Interface mutations in a minibinder against an ArnR1-like winged helix-turn-helix protein

The target is an ArnR1-like winged helix-turn-helix domain-containing protein from the TACK group.

Target sequence: MVDAMERRTRYDIYSDILETILRKGVSGITRISYGANLPVDRAKRAVAFLAERCLVKEEEYGGTRGYRLTARGGEFLQALKTVKKYLDSGLEE

Starting binder sequence: SNEDEEFKKRLVEILKMFLEQLEKALEKIDPDKRVAKRIRRLIKAIKTFVEMPHVLSAEDLEEIVEDIHKIVKILIRKAKREAQQ

In silico complex, binder last:
Amino acid sequence: MVDAMERRTRYDIYSDILETILRKGVSGITRISYGANLPVDRAKRAVAFLAERCLVKEEEYGGTRGYRLTARGGEFLQALKTVKKYLDSGLEE
Amino acid sequence: SNEDEEFKKRLVEILKMFLEQLEKALEKIDPDKRVAKRIRRLIKAIKTFVEMPHVLSAEDLEEIVEDIHKIVKILIRKAKREAQQ
Repeated sequence: MVDAMERRTRYDIYSDILETILRKGVSGITRISYGANLPVDRAKRAVAFLAERCLVKEEEYGGTRGYRLTARGGEFLQALKTVKKYLDSGLEE
Repeated sequence: SNEDEEFKKRLVEILKMFLEQLEKALEKIDPDKRVAKRIRRLIKAIKTFVEMPHVLSAEDLEEIVEDIHKIVKILIRKAKREAQQ
């Protein structure tokens, strides 16, 4: 259990990406890579995965590519955050 | 693949079973209690995954179902204790 807290699950990574985009609104791959603490290549693959599933949408902003959350992406983020919160806390209190 | 889609359908059925268990436990406790609020939030999250099963790979959905199962076991145990008070 302690070792699991030092390592993100795959959907924790998706949650971190979606939250980064939520905070910024529209975010490019470099910002997502930094915000989700992922190498650029992994961030590109994860974002492509999320875009294919309509959780994020590619958008041009200032002449560069960026990504925004869709309504579906927002709902999915909330569900992931609930699971992560309860799992991490052990439902104390 | 068609096998992945069948596996996801099975995982969705497991999520629906969790919903049934949680809703039954909720009937037995005071809706204002902390455990009841937590159960309602988990129900909402599970319903989101049931409504959007194609968003995740079969492997990712399996991982979430396993994690939700751990949470369900804890909340059901807490709900039973609350119902005995």

All structures and binding effects here are model predictions rather than measurements, and experiments might show otherwise.

The first step puts tryptophan in place of the binder's Leu42 and tyrosine in place of its Ser57, which is predicted to weaken binding greatly. In helix 2, Leu42 only grazes target Thr82 and Tyr86, whereas tryptophan presses against both and Val83. The loop tyrosine reaches target Arg10 and Phe49. However, backbone hydrogen bonds to target Tyr86 and Arg53 disappear, suggesting that added bulk shifts the binder. The starting design remains the reference, the best design so far, on which the next step builds.

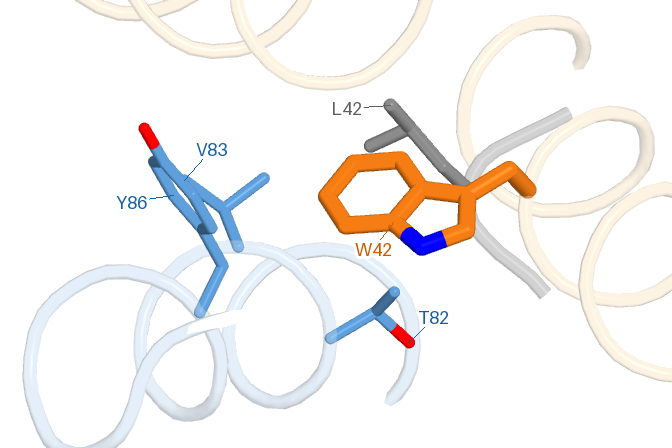
Tryptophan (orange) in place of Leu42 (gray), with target Thr82, Val83 and Tyr86 (blue). Dashes in these pictures mark polar contacts in a single prediction; the text counts only contacts that most of the models share.

Per the model, leucine in place of both Arg38 and Ile68 probably leaves recognition of the target intact. Position 38 loses target Leu91 but keeps its hydrogen bond to Tyr86, which uses the binder's backbone and needs no arginine. In helix 3, either isomer at position 68 meets target Val83. Neither mutation is kept.

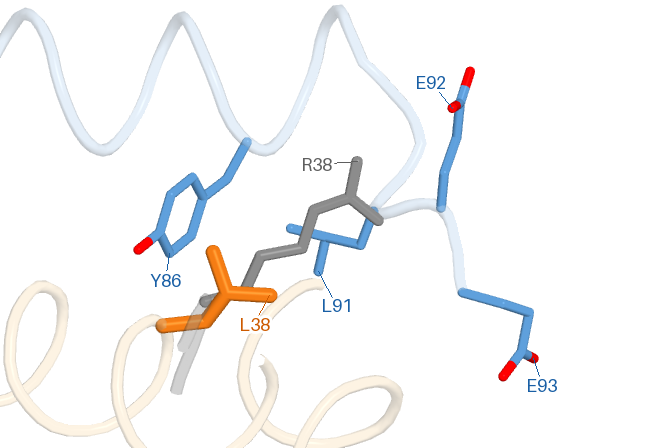
Leucine in place of Arg38, with target Tyr86, Leu91, Glu92 and Glu93.

For predicted binding, leucine in place of Ile64 together with arginine in place of Ile74 is beneficial. Both lie in helix 3. Ile64 contacts only target Tyr11, while leucine, branching farther from the backbone, also reaches the hydrophobic Leu80 and Val83. Arg74 retains the contact with target Leu91. Fuller packing is a plausible cause, although neither mutation is tested alone. This design becomes the reference.

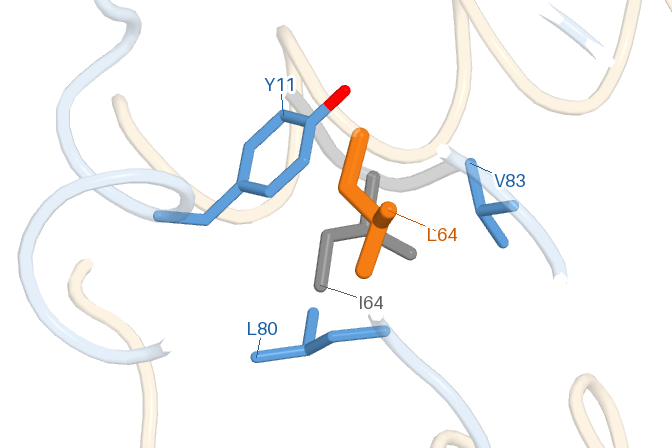
Leucine in place of Ile64, with target Tyr11, Leu80 and Val83.

With aspartate in place of Glu59, the predicted outcome is no change in affinity. The shorter acid in helix 3 loses the salt bridge to target Arg10, suggesting that this pairing contributes little. The reference keeps glutamate.

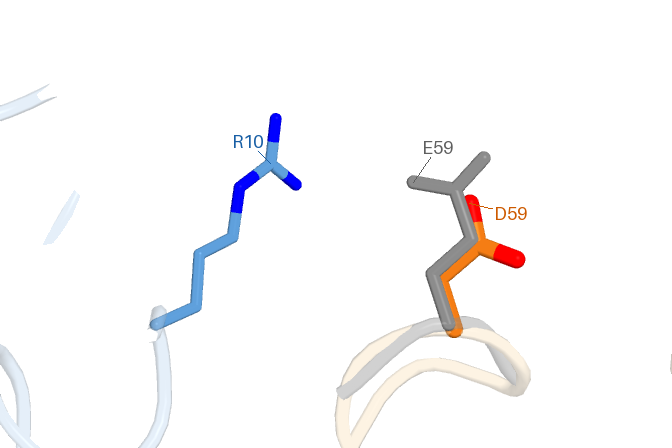
Aspartate in place of Glu59, with target Arg10.

If arginine is put in place of Lys37, the binder is expected to bind about equally well. The helix 2 lysine has no stable partner, while arginine forms a salt bridge with the target's terminal Glu93. A pair at a chain end may be too mobile to help, and the mutation is dropped.

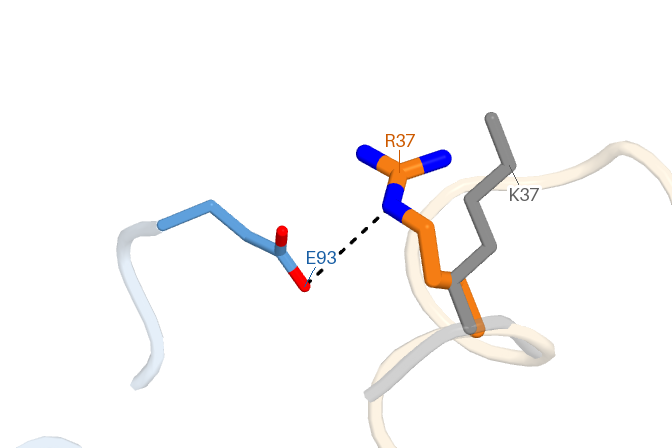
Arginine in place of Lys37, with target Glu93.

Aspartate in place of Leu75 leaves modelled binding essentially unchanged. Late in helix 3, leucine rests against target Leu91, whereas aspartate only brushes it and Tyr86. Binder Leu42 gains contact with target Tyr86, possibly compensating. The reference stands.

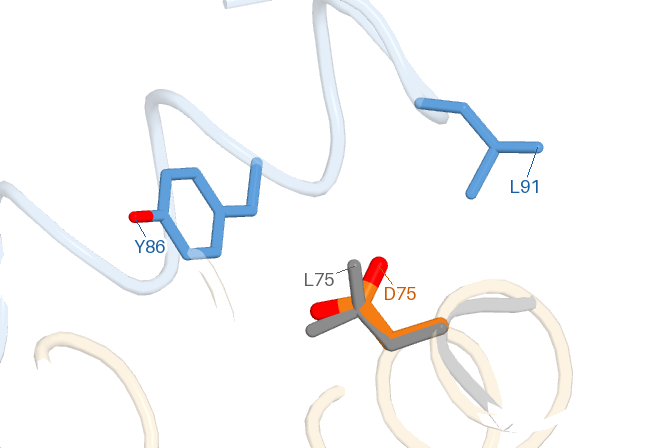
Aspartate in place of Leu75, with target Tyr86 and Leu91.

According to the model, isoleucine in place of Lys70 probably preserves recognition. A glancing contact from helix 3 to target Leu87 becomes hydrophobic packing, and binder Arg74 gains a hydrogen bond to that leucine's backbone. These additions bring no evident benefit, and lysine stays.

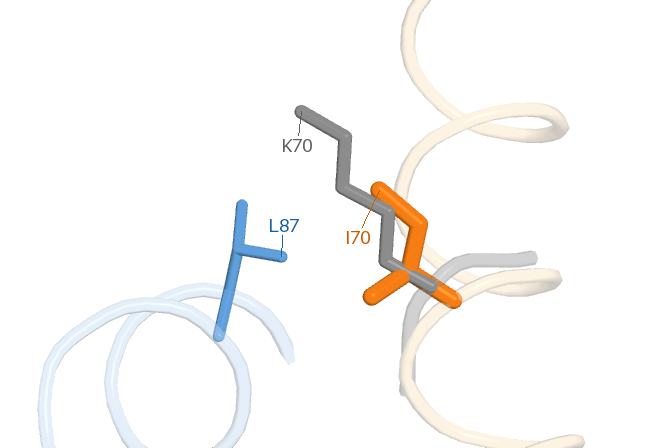
Isoleucine in place of Lys70, with target Leu87.

Leucine in place of the binder's Phe49, combined with methionine in place of Leu64, is detrimental to predicted binding. From helix 2, the phenyl ring spans target Phe76, Ala79, Leu80 and Val83, but leucine reaches only Phe76. Methionine loses target Val83, and binder Thr48 loses target Phe76. Thinner coverage of this hydrophobic patch probably explains the decline, and both mutations are discarded.

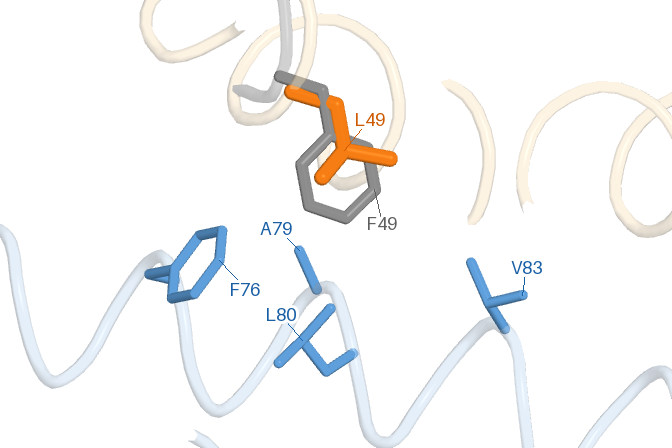
Leucine in place of binder Phe49, with target Phe76, Ala79, Leu80 and Val83.

For phenylalanine in place of Arg38, the prediction is unchanged affinity. In the current reference, arginine lies against target Tyr86. Phenylalanine keeps that contact, adds a backbone hydrogen bond to it and reaches target Leu91. This helix 2 position appears tolerant, and arginine is retained.

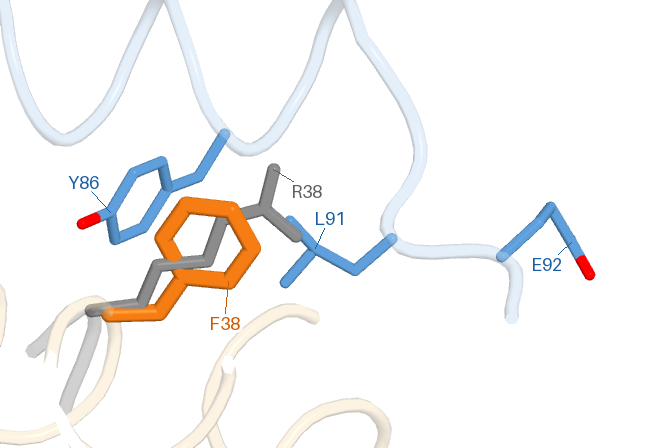
Phenylalanine in place of Arg38, with target Tyr86, Leu91 and Glu92.

With glutamine in place of Leu64 and methionine in place of Ile71, the binder is expected to bind far worse. The model finds no reliable bound arrangement, so the new contacts are unknown. In the reference, these helix 3 residues together cover target Tyr11, Leu80, Val83, Tyr86 and Leu87. Burying a polar amide there could be costly, though the flexible methionine may also contribute. Neither is carried forward.

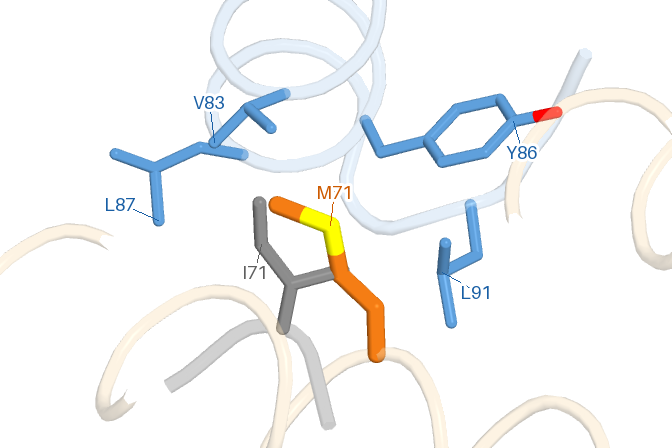
Methionine in place of Ile71, with target Val83, Tyr86, Leu87 and Leu91.

Phenylalanine in place of both Ala45 and Met52 greatly weakens predicted binding. In the reference, the small helix 2 alanine fits against target Ala79 and Thr82, and the loop methionine against Arg72 and Phe76. The mutant cannot be placed on the target with confidence. A ring may not fit where a methyl group sat, but the two effects are not separated. The reference is retained.

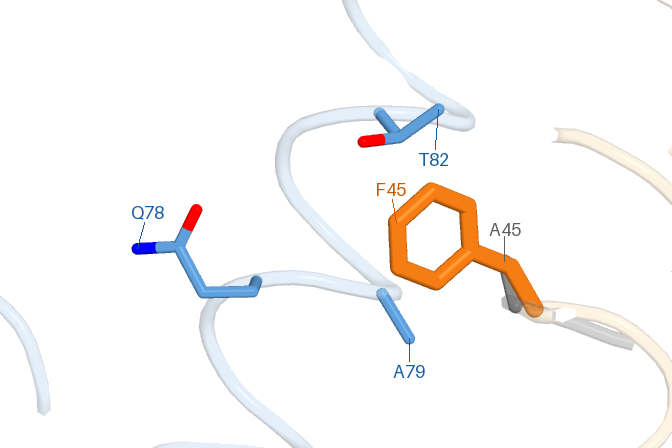
Phenylalanine in place of Ala45, with target Gln78, Ala79 and Thr82.

Per the model, alanine in place of binder Phe49 with leucine in place of Glu59 probably impairs recognition. Alanine gives up the whole patch around target Phe76, and leucine cannot form the salt bridge to target Arg10. Since aspartate lost that bridge without penalty, the missing ring is the likelier cause. Both mutations are dropped.

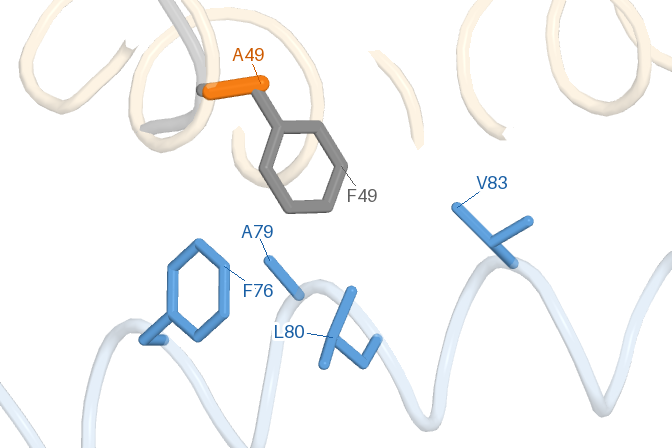
Alanine in place of binder Phe49, with target Phe76, Ala79, Leu80 and Val83.

For computed binding, asparagine in place of Asp60 is neutral. The similarly sized amide lies against target Arg10 as the acid does, suggesting that this helix 3 position does not require a charge. The reference is unchanged.

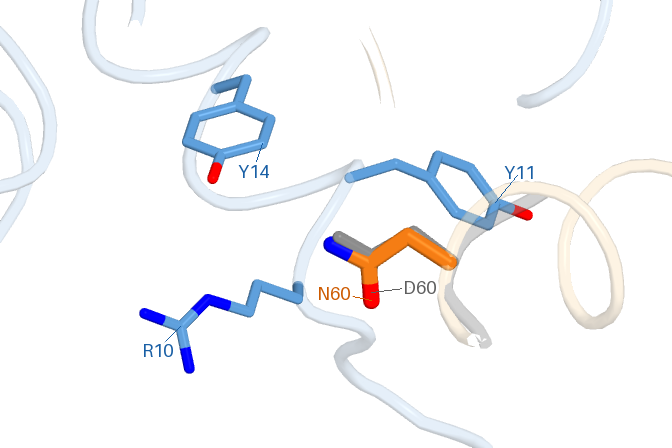
Asparagine in place of Asp60, with target Arg10, Tyr11 and Tyr14.

Lysine in place of Glu59 gives no appreciable change in predicted affinity. The salt bridge to target Arg10 disappears, as does the contact between binder Leu75 and target Leu91. Even charge reversal is tolerated, perhaps because lysine can turn toward solvent. It is not adopted.

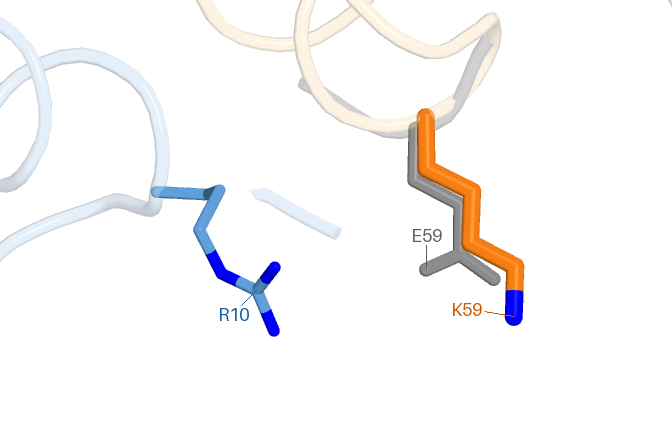
Lysine in place of Glu59, with target Arg10.

If the binder carries glutamate in place of Phe49 and valine in place of Asp60, it is predicted to bind worse. Glutamate retains only target Phe76 and brings a charge to a nonpolar surface, a likely source of the loss. Valine touches target Tyr11 as well as Arg10, and binder Glu63 pairs with that arginine, but these gains do not compensate. The reference stands.

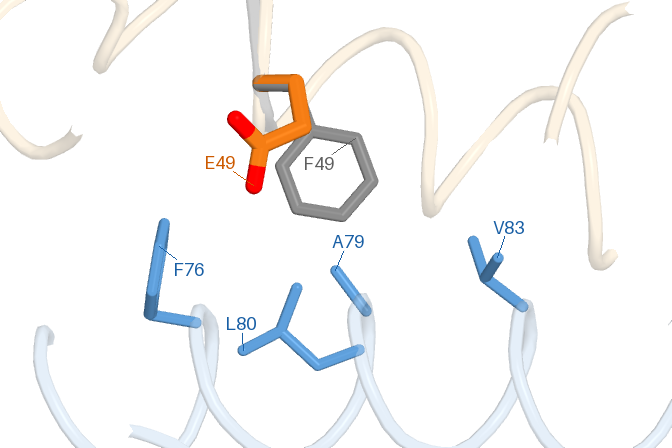
Glutamate in place of binder Phe49, with target Phe76, Ala79, Leu80 and Val83.

Leucine in place of Ser57 strengthens predicted binding. The loop serine has no lasting contact, whereas leucine settles against the target's Phe49. Elsewhere, binder Arg41 gains target Tyr86, binder His54 loses a backbone hydrogen bond to target Arg53, and binder Glu63 leaves target Tyr11. Covering the aromatic ring with a nonpolar side chain probably drives the improvement. This design becomes the reference.

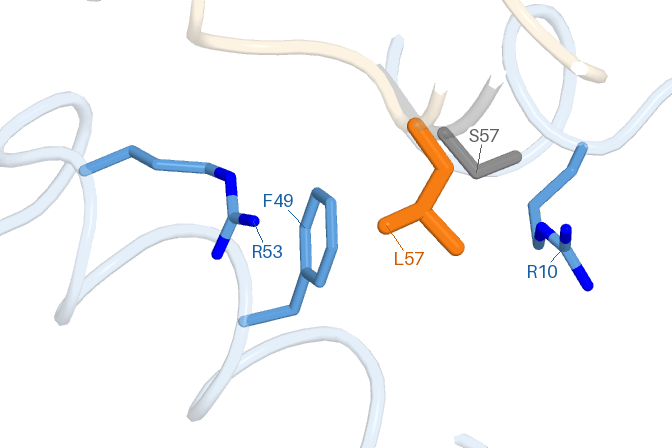
Leucine in place of Ser57, with target Arg10, Phe49 and Arg53.

In the model, phenylalanine in place of Leu42 with lysine in place of Leu57 probably impairs recognition. Like tryptophan earlier, phenylalanine engages target Thr82, Val83 and Tyr86, and here binder Arg41 loses that tyrosine. Lysine still touches target Phe49 but is much less hydrophobic than leucine. Crowding at 42, polarity at 57 or both could be responsible, and neither mutation is kept.

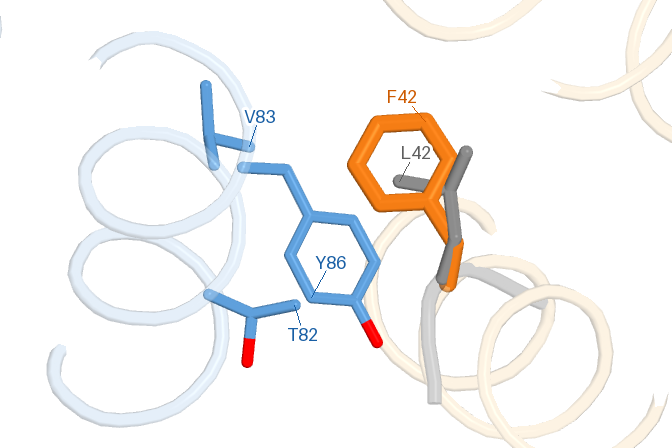
Phenylalanine in place of Leu42, with target Thr82, Val83 and Tyr86.

Glutamate in place of Arg41 together with tyrosine in place of Met52 is neutral for predicted binding. In helix 2, glutamate turns a like-charge approach to target Lys85 into a salt bridge and hydrogen-bonds to Tyr86. Tyrosine keeps target Arg72 and Phe76 and adds a hydrogen bond to Glu75. Possibly offsetting this, binder Glu51 nears that same acid and binder Leu56 loses target Tyr11. The reference is unchanged.

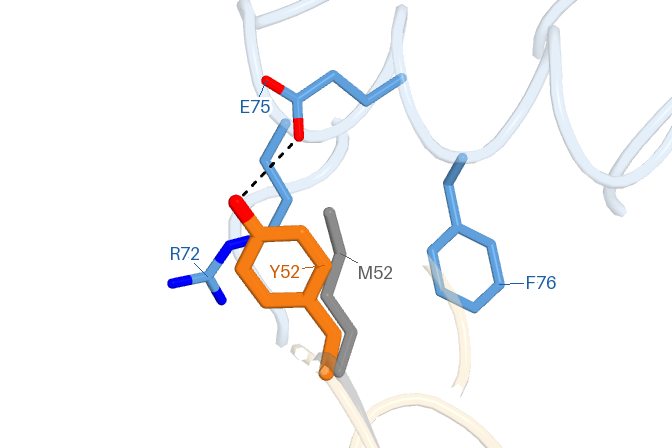
Tyrosine in place of Met52, with target Arg72, Glu75 and Phe76.

The best design overall carries Leu57, Leu64 and Arg74. It has a confidently modelled interface and is predicted to bind far better than the starting design.

Final binder sequence: SNEDEEFKKRLVEILKMFLEQLEKALEKIDPDKRVAKRIRRLIKAIKTFVEMPHVLLAEDLEELVEDIHKIVKRLIRKAKREAQQ

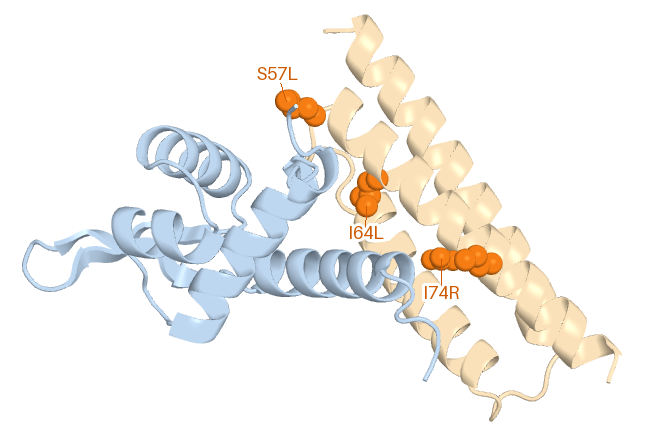
The final complex, with the target pale blue, the binder pale orange and side chains that differ from the start as orange spheres.

The predictions favor close hydrophobic coverage of target Tyr11 and the helical face from Phe76 to Leu87. On the binder, this means an aromatic ring at 49 and leucine at 64, supported by Ala45 and Ile71, plus leucine at 57 to cover the target's Phe49. Arginine at 74 is compatible, though its own contribution is unknown.

Designs fare worse in the model when they remove the binder's Phe49, put aromatic bulk at 42 or 45, or make 64 polar, although each of these changes comes with a second mutation. Binder positions 37, 38, 59, 60, 70 and 75 tolerate the substitutions tried, and extra salt bridges to target Lys85 or Glu93 bring no predicted gain.